# A nanobody on the strands of a DUF3617 protein

The starting design was a nanobody (VHH) that laid its CDR2 and CDR3 across the strands of its target, a DUF3617 family protein from Erythrobacteraceae. All structures and binding outcomes here came from a model, and none was measured.

Target: MVRERAVRLAFAAAAAFFAMSWPVAAQAPELAMLDQLDKGNWQLRLRTDGSQRSICVRTGRELIQIRHRQSGCSHFVVQDEPNEVTVQYTCRGDGYGRTTIRREGNALVQIRSQGIQGGAPFSLEGEARRTGAC

Starting design: QVQLVETGGGLVQPGGSLKLSCAASGSPVSSLIMGWYRQAPGKQRELVATMFGPDFTYSEDSVKGRFTISRDNAKNTVYLQMNSLKPEDTAVYYCNAFPQYSPSGNYWGQGTQVTVSS

Predicted structure:
């Protein structure tokens, strides 16, 4: 009976130590900055060629595969900061892209992306701004 | 400006190996999309393998498992290790560098001939 109480106290102390370490790792949701972006229609203006494109943003992740429109690509988070994220994506058979999104506000981001599409290199740089509802 | 010089091509028997080198100047290879392309007679230039940053590579399915792209940042050089060579690998091999934010495109080397024949 006495040893059961000692064991329970030891477990309580160990649990407190693990709890203090654990919340830091478990409380860091992946790409949280993209979740903060305002939902709706966004206009992407590319500085590289002057073109423009509308994107309906629901999760923020719509801004990652700017050049590759197919589904089924794998994603790897390279950088995950409060105001800047970088995601590498690979579309088997059609290349890859590495996209950096820098938040200037919840309705305004700067986007850079480089990679290979269809065997050809690409590079784009531009600004995306929320313009209204989808 | 980026300049690229390929070396290491030659004649090799089927099943043999070659290692191509691409010496770069003008910019660190670690800051660029680096790639190997090839062009066989009468065919379009095609991607073989590319790399971006310290840890990402991509290879076409036709060479995956046989060819390996790598680099040496101290020498500012990119490599293509080519194993289990086949006659269909016969081509001129070109090194490519695609600088970040370049509006007009790519830098290419002069090419190096690889011939796989008995």
């Amino acid at each position: 009976m006495v040893r059961e109480r000692a064991v329970r106290l030891a477990f309580a102390a160990a649990a407190a130590f693990f709890a203090m370490s654990w919340p830091v790792a478990a409380q860091a949701p992946e790409l949280a900055m993209l979740d903060q972006l305002d939902k709706g229609n966004w206009q992407l203006r590319l500085r590289t060629d002057g073109s423009q494109r509308s994107i309906c943003v629901r999760t923020g992740r719509e801004l990652i595969q700017i050049r590759h429109r197919q589904s089924g690509c794998s994603h790897f988070v390279v950088q995950d900061e409060p105001n800047e994220v970088t995601v590498q994506y690979t579309c088997r058979g059609d290349g890859y892209g590495r996209t950096t999104i820098r938040r200037e506000g919840n309705a305004l981001v700067q986007i850079r992306s480089q990679g290979i599409q269809g065997g050809a290199p690409f590079s784009l740089e531009g600004e995306a701004r929320r313009t209204g509802a989808c | 400006q980026v300049q690229l010089v390929e070396t290491g091509g030659g004649l090799v028997q089927p099943g043999g190996s070659l290692k191509l080198s691409c010496a770069a100047s003008g910019s660190p290879v670690s800051s660029l999309i680096m790639g190997w392309y090839r062009q066989a007679p009468g065919k379009q230039r095609e991607l073989v393998a590319t790399m971006f940053g310290p840890d990402f590579t991509y290879s076409e399915d036709s060479v995956k498992g046989r060819f390996t792209i790598s680099r040496d940042n101290a020498k500012n050089t990119v490599y293509l290790q080519m194993n289990s060579l086949k006659p269909e690998d016969t081509a001129v091999y070109y090194c490519n560098a695609f600088p970040q934010y370049s509006p007009s495109g790519n830098y290419w080397g002069q090419g190096t001939q690889v011939t796989v024949s008995s």

Numbering runs sequentially along each chain, with no antibody scheme. The binder's CDR2 residues Thr50, Phe52, Phe56 and Tyr58 gathered around target Tyr96. In CDR3, Phe98 covered target Pro121 to Ser123, while Tyr101 leaned on target Arg112. From the framework, Tyr37 hydrogen-bonded to the backbone of target Gly119, and Asp61 formed a salt bridge with target Arg92.

## CDR1 and CDR2 near target Gln114 and Tyr96

The first variant, I33Y, replaced a CDR1 isoleucine that rested against target Gln114. The predicted loss was large. The model could not place this binder reliably, so any reason is a guess, but a tyrosine ring may need more room than this site offers.

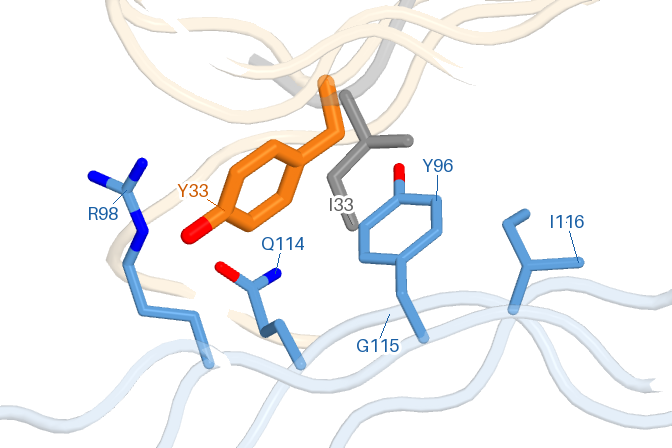
I33Y laid onto the earlier design's pose, with the old side chain gray, the new one orange, and target residues including Tyr96 and Gln114 blue. In every panel, a dashed line is a polar contact in that particular model; the text goes by what most predictions agree on, which may be fewer bonds.

F56L changed the CDR2 ring that lay against target Gln88 and Tyr96. It badly underperformed the starting design in silico and gave no dependable binding geometry. Leucine is hydrophobic too, which suggests that the ring's flat face or reach mattered.

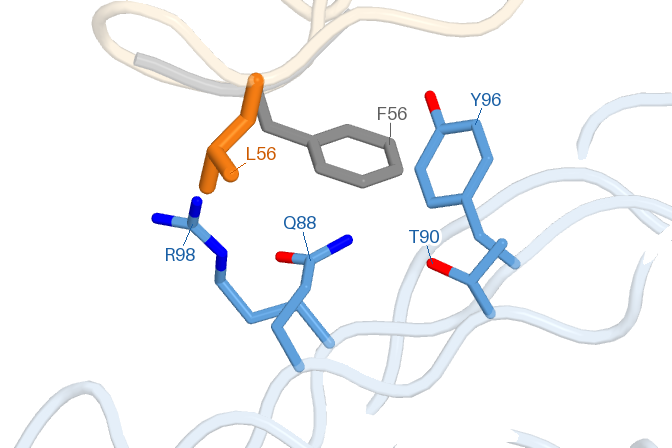
F56L laid onto the earlier design's pose, near target Gln88 and Tyr96.

## Around target Gln114 and Arg98

In CDR3, Q100A shortened a glutamine that only grazed target Gln114. The predicted effect was positive, and this became the best design so far. Ala100 made only light contact with target Gln114 and Ser123, but its neighbor Tyr101 gained a backbone hydrogen bond to Ser123. The smaller side chain probably let the loop settle against the strand, apparently outweighing a new approach of binder Lys64 to the similarly charged target Arg92.

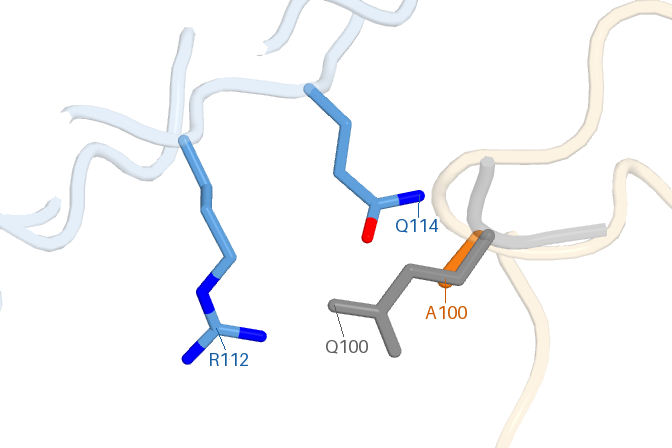
Q100A beside target Arg112 and Gln114.

With Ala100 retained, F52K replaced the CDR2 ring that contacted target Tyr96, Arg98 and Gln114. By the model, this variant was much less likely to bind. Its placement was uncertain, but repulsion between the lysine and target Arg98 is a plausible cause.

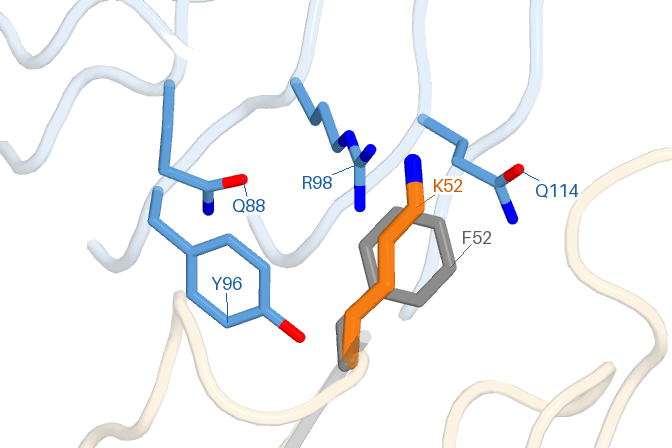
F52K laid onto the earlier design's pose, near target Tyr96, Arg98 and Gln114.

## CDR2 along the target backbone

Y58Q removed a binder tyrosine that lay over target Thr90, Gly95 and Tyr96 and hydrogen-bonded to the backbone of Gly93 and Gly95. Predicted affinity was lower. Gln58 merely brushed the same surface and made none of those bonds. Glycine leaves the backbone exposed, and a rigid ring with a polar tip probably suits such a patch better than a flexible amide.

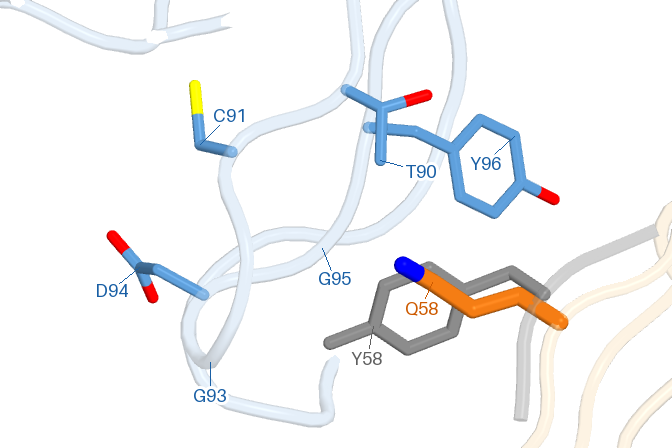
Y58Q with target Thr90, Gly93, Gly95 and Tyr96.

## CDR3 between target Arg112 and Glu125

Y101F took the hydroxyl off binder Tyr101, which by then touched target Arg112, Ser113 and Gln114 and had its backbone bond to Ser123. The result was a large predicted gain, and the mutation joined Q100A in the best design so far. Phe101 kept those contacts and also pressed against target Ser123, Leu124 and Glu125. Without a hydroxyl needing water or a bonding partner, the ring could presumably sit more snugly across both strands.

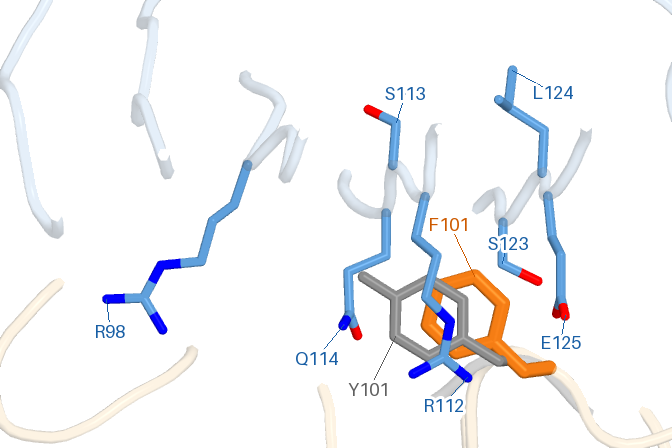
Y101F among target Arg112 to Gln114 and Ser123 to Glu125.

F101D exchanged that strand-spanning ring for a short acid. Predicted affinity fell sharply. Asp101 had only a faint contact with target Gln114, and the backbone bond was gone. It formed no salt bridge with target Arg112, suggesting that this position rewards surface coverage more than charge.

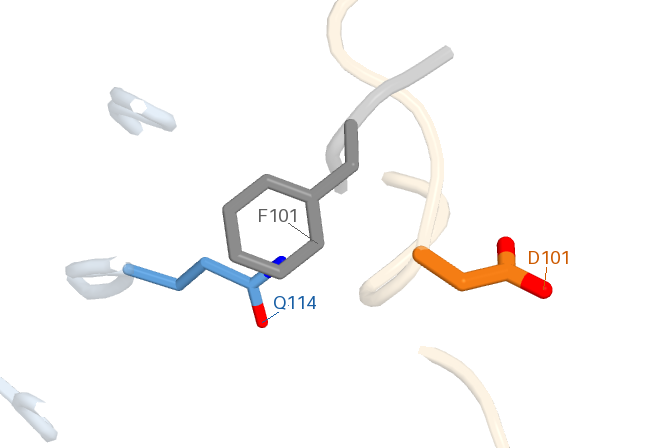
F101D near target Gln114, with the old binder laid onto the new pose.

F101Q put a longer, neutral side chain in place of the same ring. This variant underperformed by a wide margin in silico. Gln101 hardly reached target Gln114, and binder Tyr58 lost a hydrogen bond to the backbone of target Asp94. Since a neutral residue also fared poorly, charge alone probably did not explain the aspartate result.

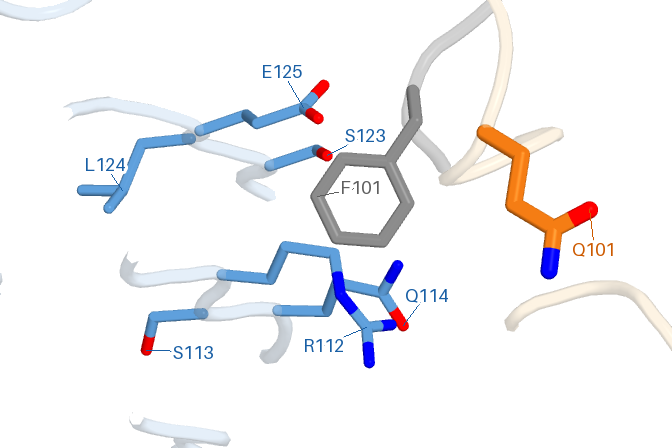
F101Q with target Arg112 to Gln114 and Ser123 to Glu125.

## CDR2 around target Tyr96 and Arg98

F52D placed an acid where binder Phe52 met target Tyr96, Arg98 and Gln114. Predicted affinity was higher, making F52D+Q100A+Y101F the best design so far. Asp52 stayed against Tyr96, hydrogen-bonded to it and to Gln114, and formed a salt bridge with Arg98, although binder Thr50 lost its own bond to Tyr96. Read alongside F52K, this points to charge complementarity with Arg98.

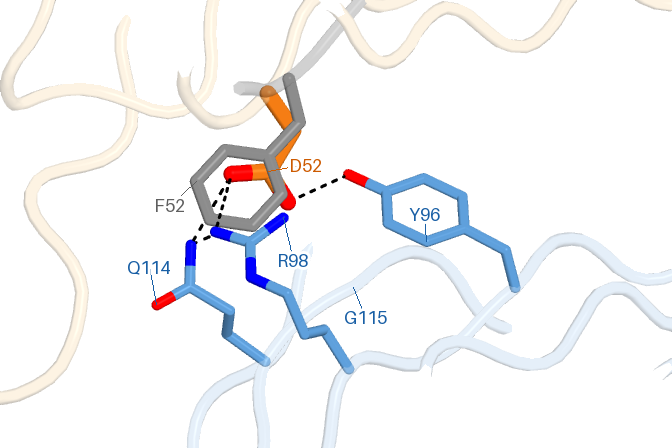
F52D with target Tyr96, Arg98 and Gln114.

On that background, F56Q substituted an amide for the ring touching target Gln88 and Tyr96. The predicted effect was strongly negative, and the model settled on no trustworthy complex. With both leucine and glutamine falling short, aromatic shape seemed important here.

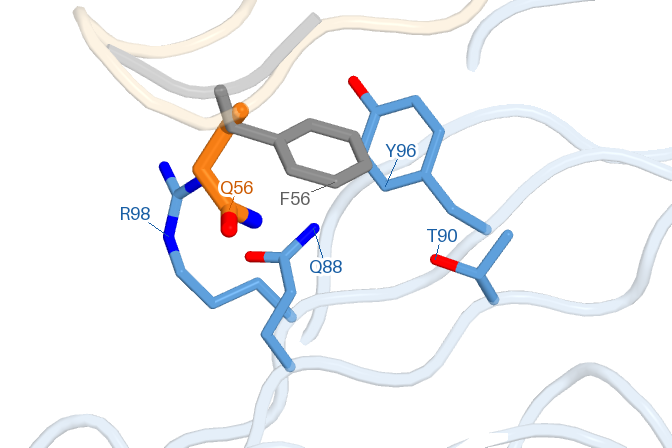
F56Q laid onto the earlier design's pose, beside target Gln88 and Tyr96.

## CDR3 over target Pro121 to Ser123

F98L replaced the binder ring covering target Pro121, Phe122 and Ser123. The variant was far less likely to bind, by the model, and its contacts could not be read reliably. Aromatic faces often stack well on proline, an interaction that branched leucine may have been unable to reproduce.

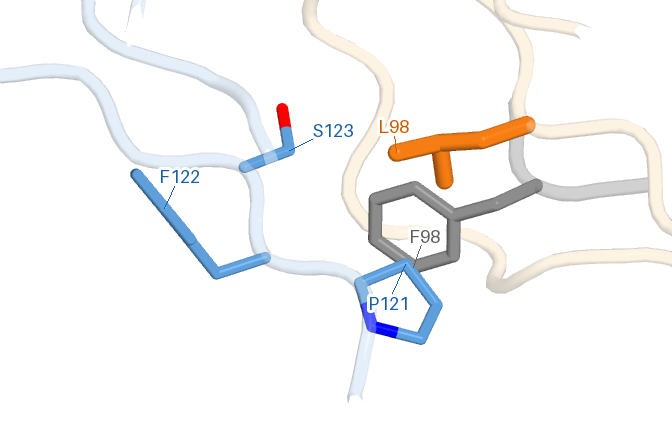
F98L with target Pro121, Phe122 and Ser123.

F98P swapped the same ring, on the same patch, for proline. A large predicted loss followed, again without a well-defined complex. Proline has little reach and restricts the backbone, so it may have both removed contact and reshaped CDR3.

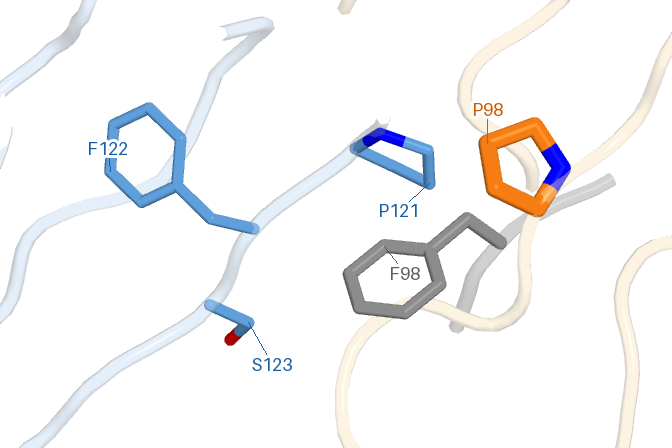
F98P beside target Pro121 to Ser123.

F98K offered that patch a long, charged side chain instead of the ring. Predicted affinity was much lower, and the binder's position was unresolved. Lysine probably supplied too little flat surface, and its charge would be costly to shield from water.

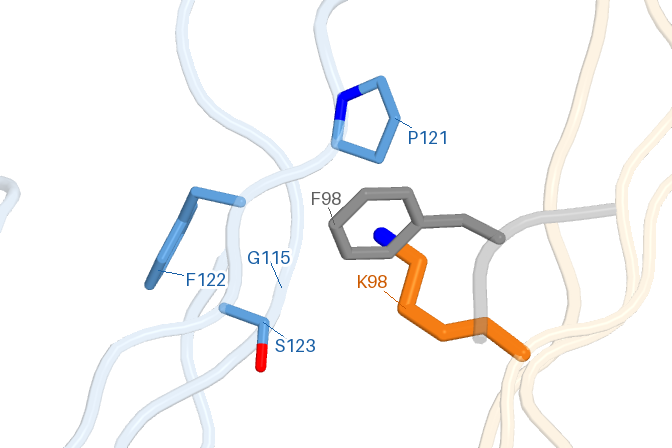
F98K near target Gly115 and Pro121 to Ser123.

## The patch at target Gly93 and Gly95

Y58Q came up again, now with Asp52 and Phe101 in the binder, and with Tyr58 still covering target Thr90, Gly95 and Tyr96 and bonding to the glycine backbones. This time the predicted loss was large. Gln58 again skimmed the surface without those bonds, so gains elsewhere had evidently not made the tyrosine dispensable. The contacts did not explain why the penalty grew.

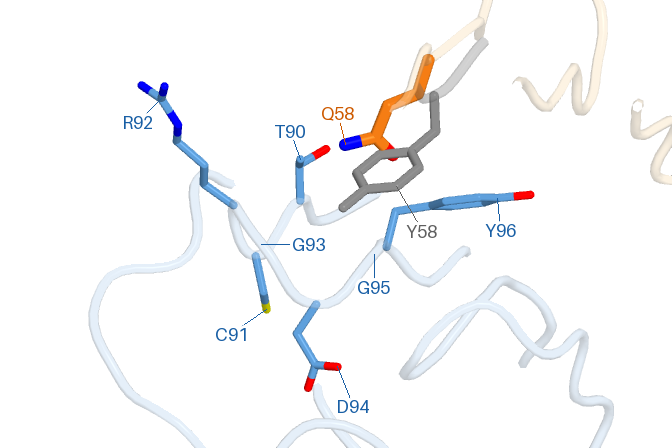
Y58Q along target Thr90 to Tyr96.

## CDR3 beside target Gln114 and Ser123

F101L put a smaller hydrophobic residue where the binder's ring bridged the target's Arg112 and Ser123 strands. It underperformed the best design so far in silico. Leu101 kept the backbone bond to Ser123 but lost the ring's broad contact, and binder Tyr58 lost its bond to target Gly93. Hydrophobicity seemed to supply only part of what phenylalanine provided.

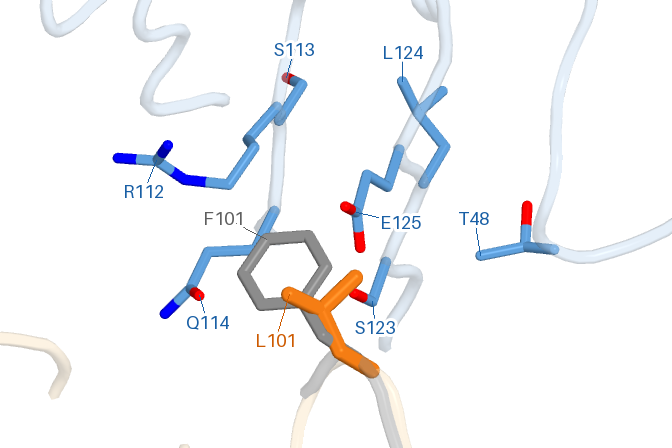
F101L with target Arg112, Gln114, Ser123 and Glu125.

A100N enlarged the binder alanine, which had sat against target Gln114 since Y101F. The predicted effect was negative. Asn100 did hydrogen-bond to Gln114, but binder Tyr58 lost its bond to target Gly93. As with the original glutamine, a larger polar side chain may have hindered close seating.

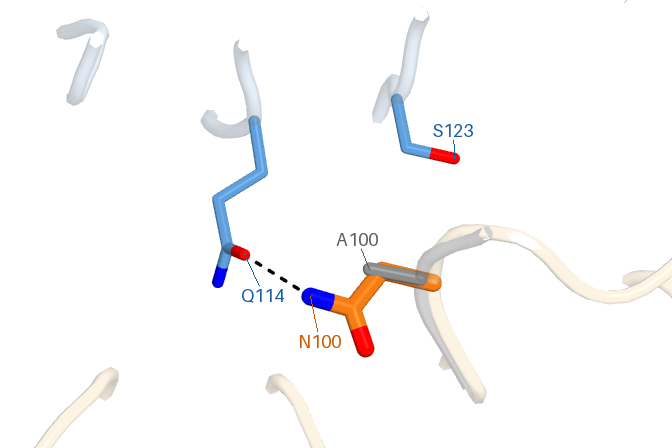
A100N beside target Gln114 and Ser123.

## The target's Arg98 and Pro121 sites

D52E added a methylene to the binder acid that paired with target Arg98 and bonded to Tyr96 and Gln114. By the model, binding became less likely. Glu52 kept the hydrogen bonds and the Tyr96 contact but lost the salt bridge. Binder Thr50 also came away from target Tyr96, and binder Tyr58 lost its bond to target Gly93. The extra length probably put the charge out of position.

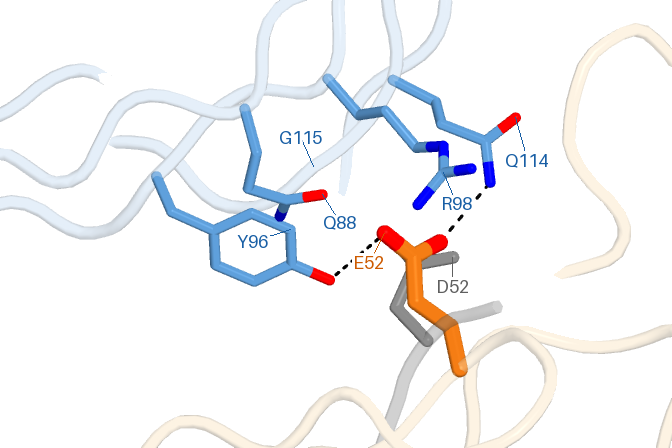
D52E with target Tyr96, Arg98 and Gln114.

F98W enlarged the binder ring lying on target Pro121, Phe122 and Ser123. Predicted affinity was far lower. Trp98 still contacted Pro121 and Phe122, but no longer Ser123. That small change hardly explains so large a drop, though the bulkier ring may have fitted poorly.

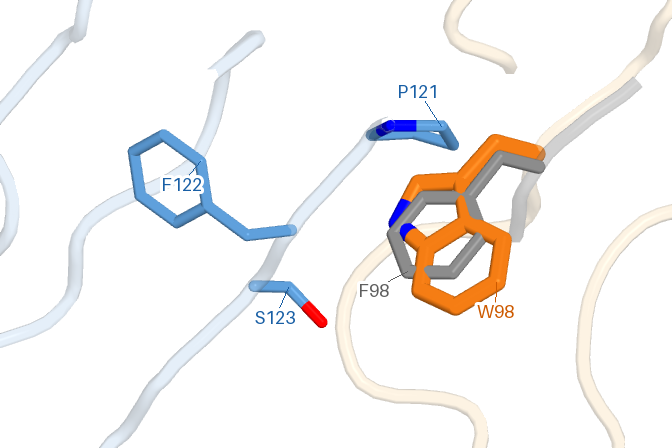
F98W over target Pro121, Phe122 and Ser123.

## The whole interface

The best design overall was F52D+Q100A+Y101F, which far outperformed the starting design in silico and had a confidently predicted interface.

Final design: QVQLVETGGGLVQPGGSLKLSCAASGSPVSSLIMGWYRQAPGKQRELVATMDGPDFTYSEDSVKGRFTISRDNAKNTVYLQMNSLKPEDTAVYYCNAFPAFSPSGNYWGQGTQVTVSS

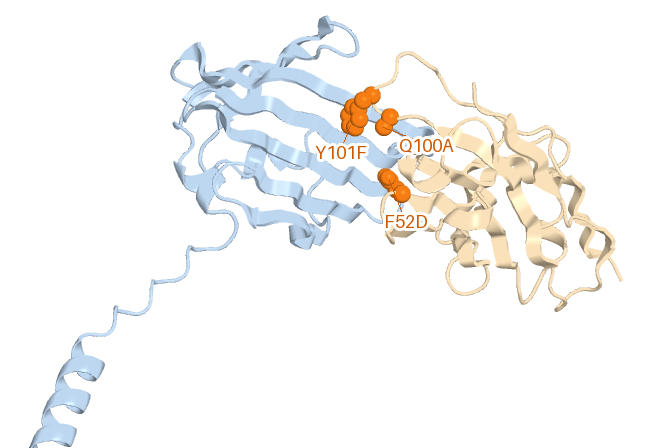
The final complex, with the target pale blue, the binder pale orange, and the side chains changed by F52D+Q100A+Y101F as orange spheres.

The predictions favored a binder that laid aromatic rings across the target's strands: Phe56 against target Gln88 and Tyr96, Tyr58 along the exposed glycine backbone, Phe98 over target Pro121 to Ser123, and Phe101 across the Arg112 and Ser123 strands. Every nonaromatic replacement tried at these positions was a predicted loss. The kind of ring mattered too, with phenylalanine preferred over tryptophan at binder position 98 and over tyrosine at 101.

At binder position 52, the model favored a short acid able to pair with target Arg98, over a ring, a longer acid or a positive charge. Near target Gln114, it preferred alanine to the larger amides at binder position 100, and isoleucine to tyrosine at 33, which argues against adding bulk there. Binder Tyr37, Leu47, Thr50 and Asp61 completed the interface but were never mutated, so the preferences at those positions remained unknown.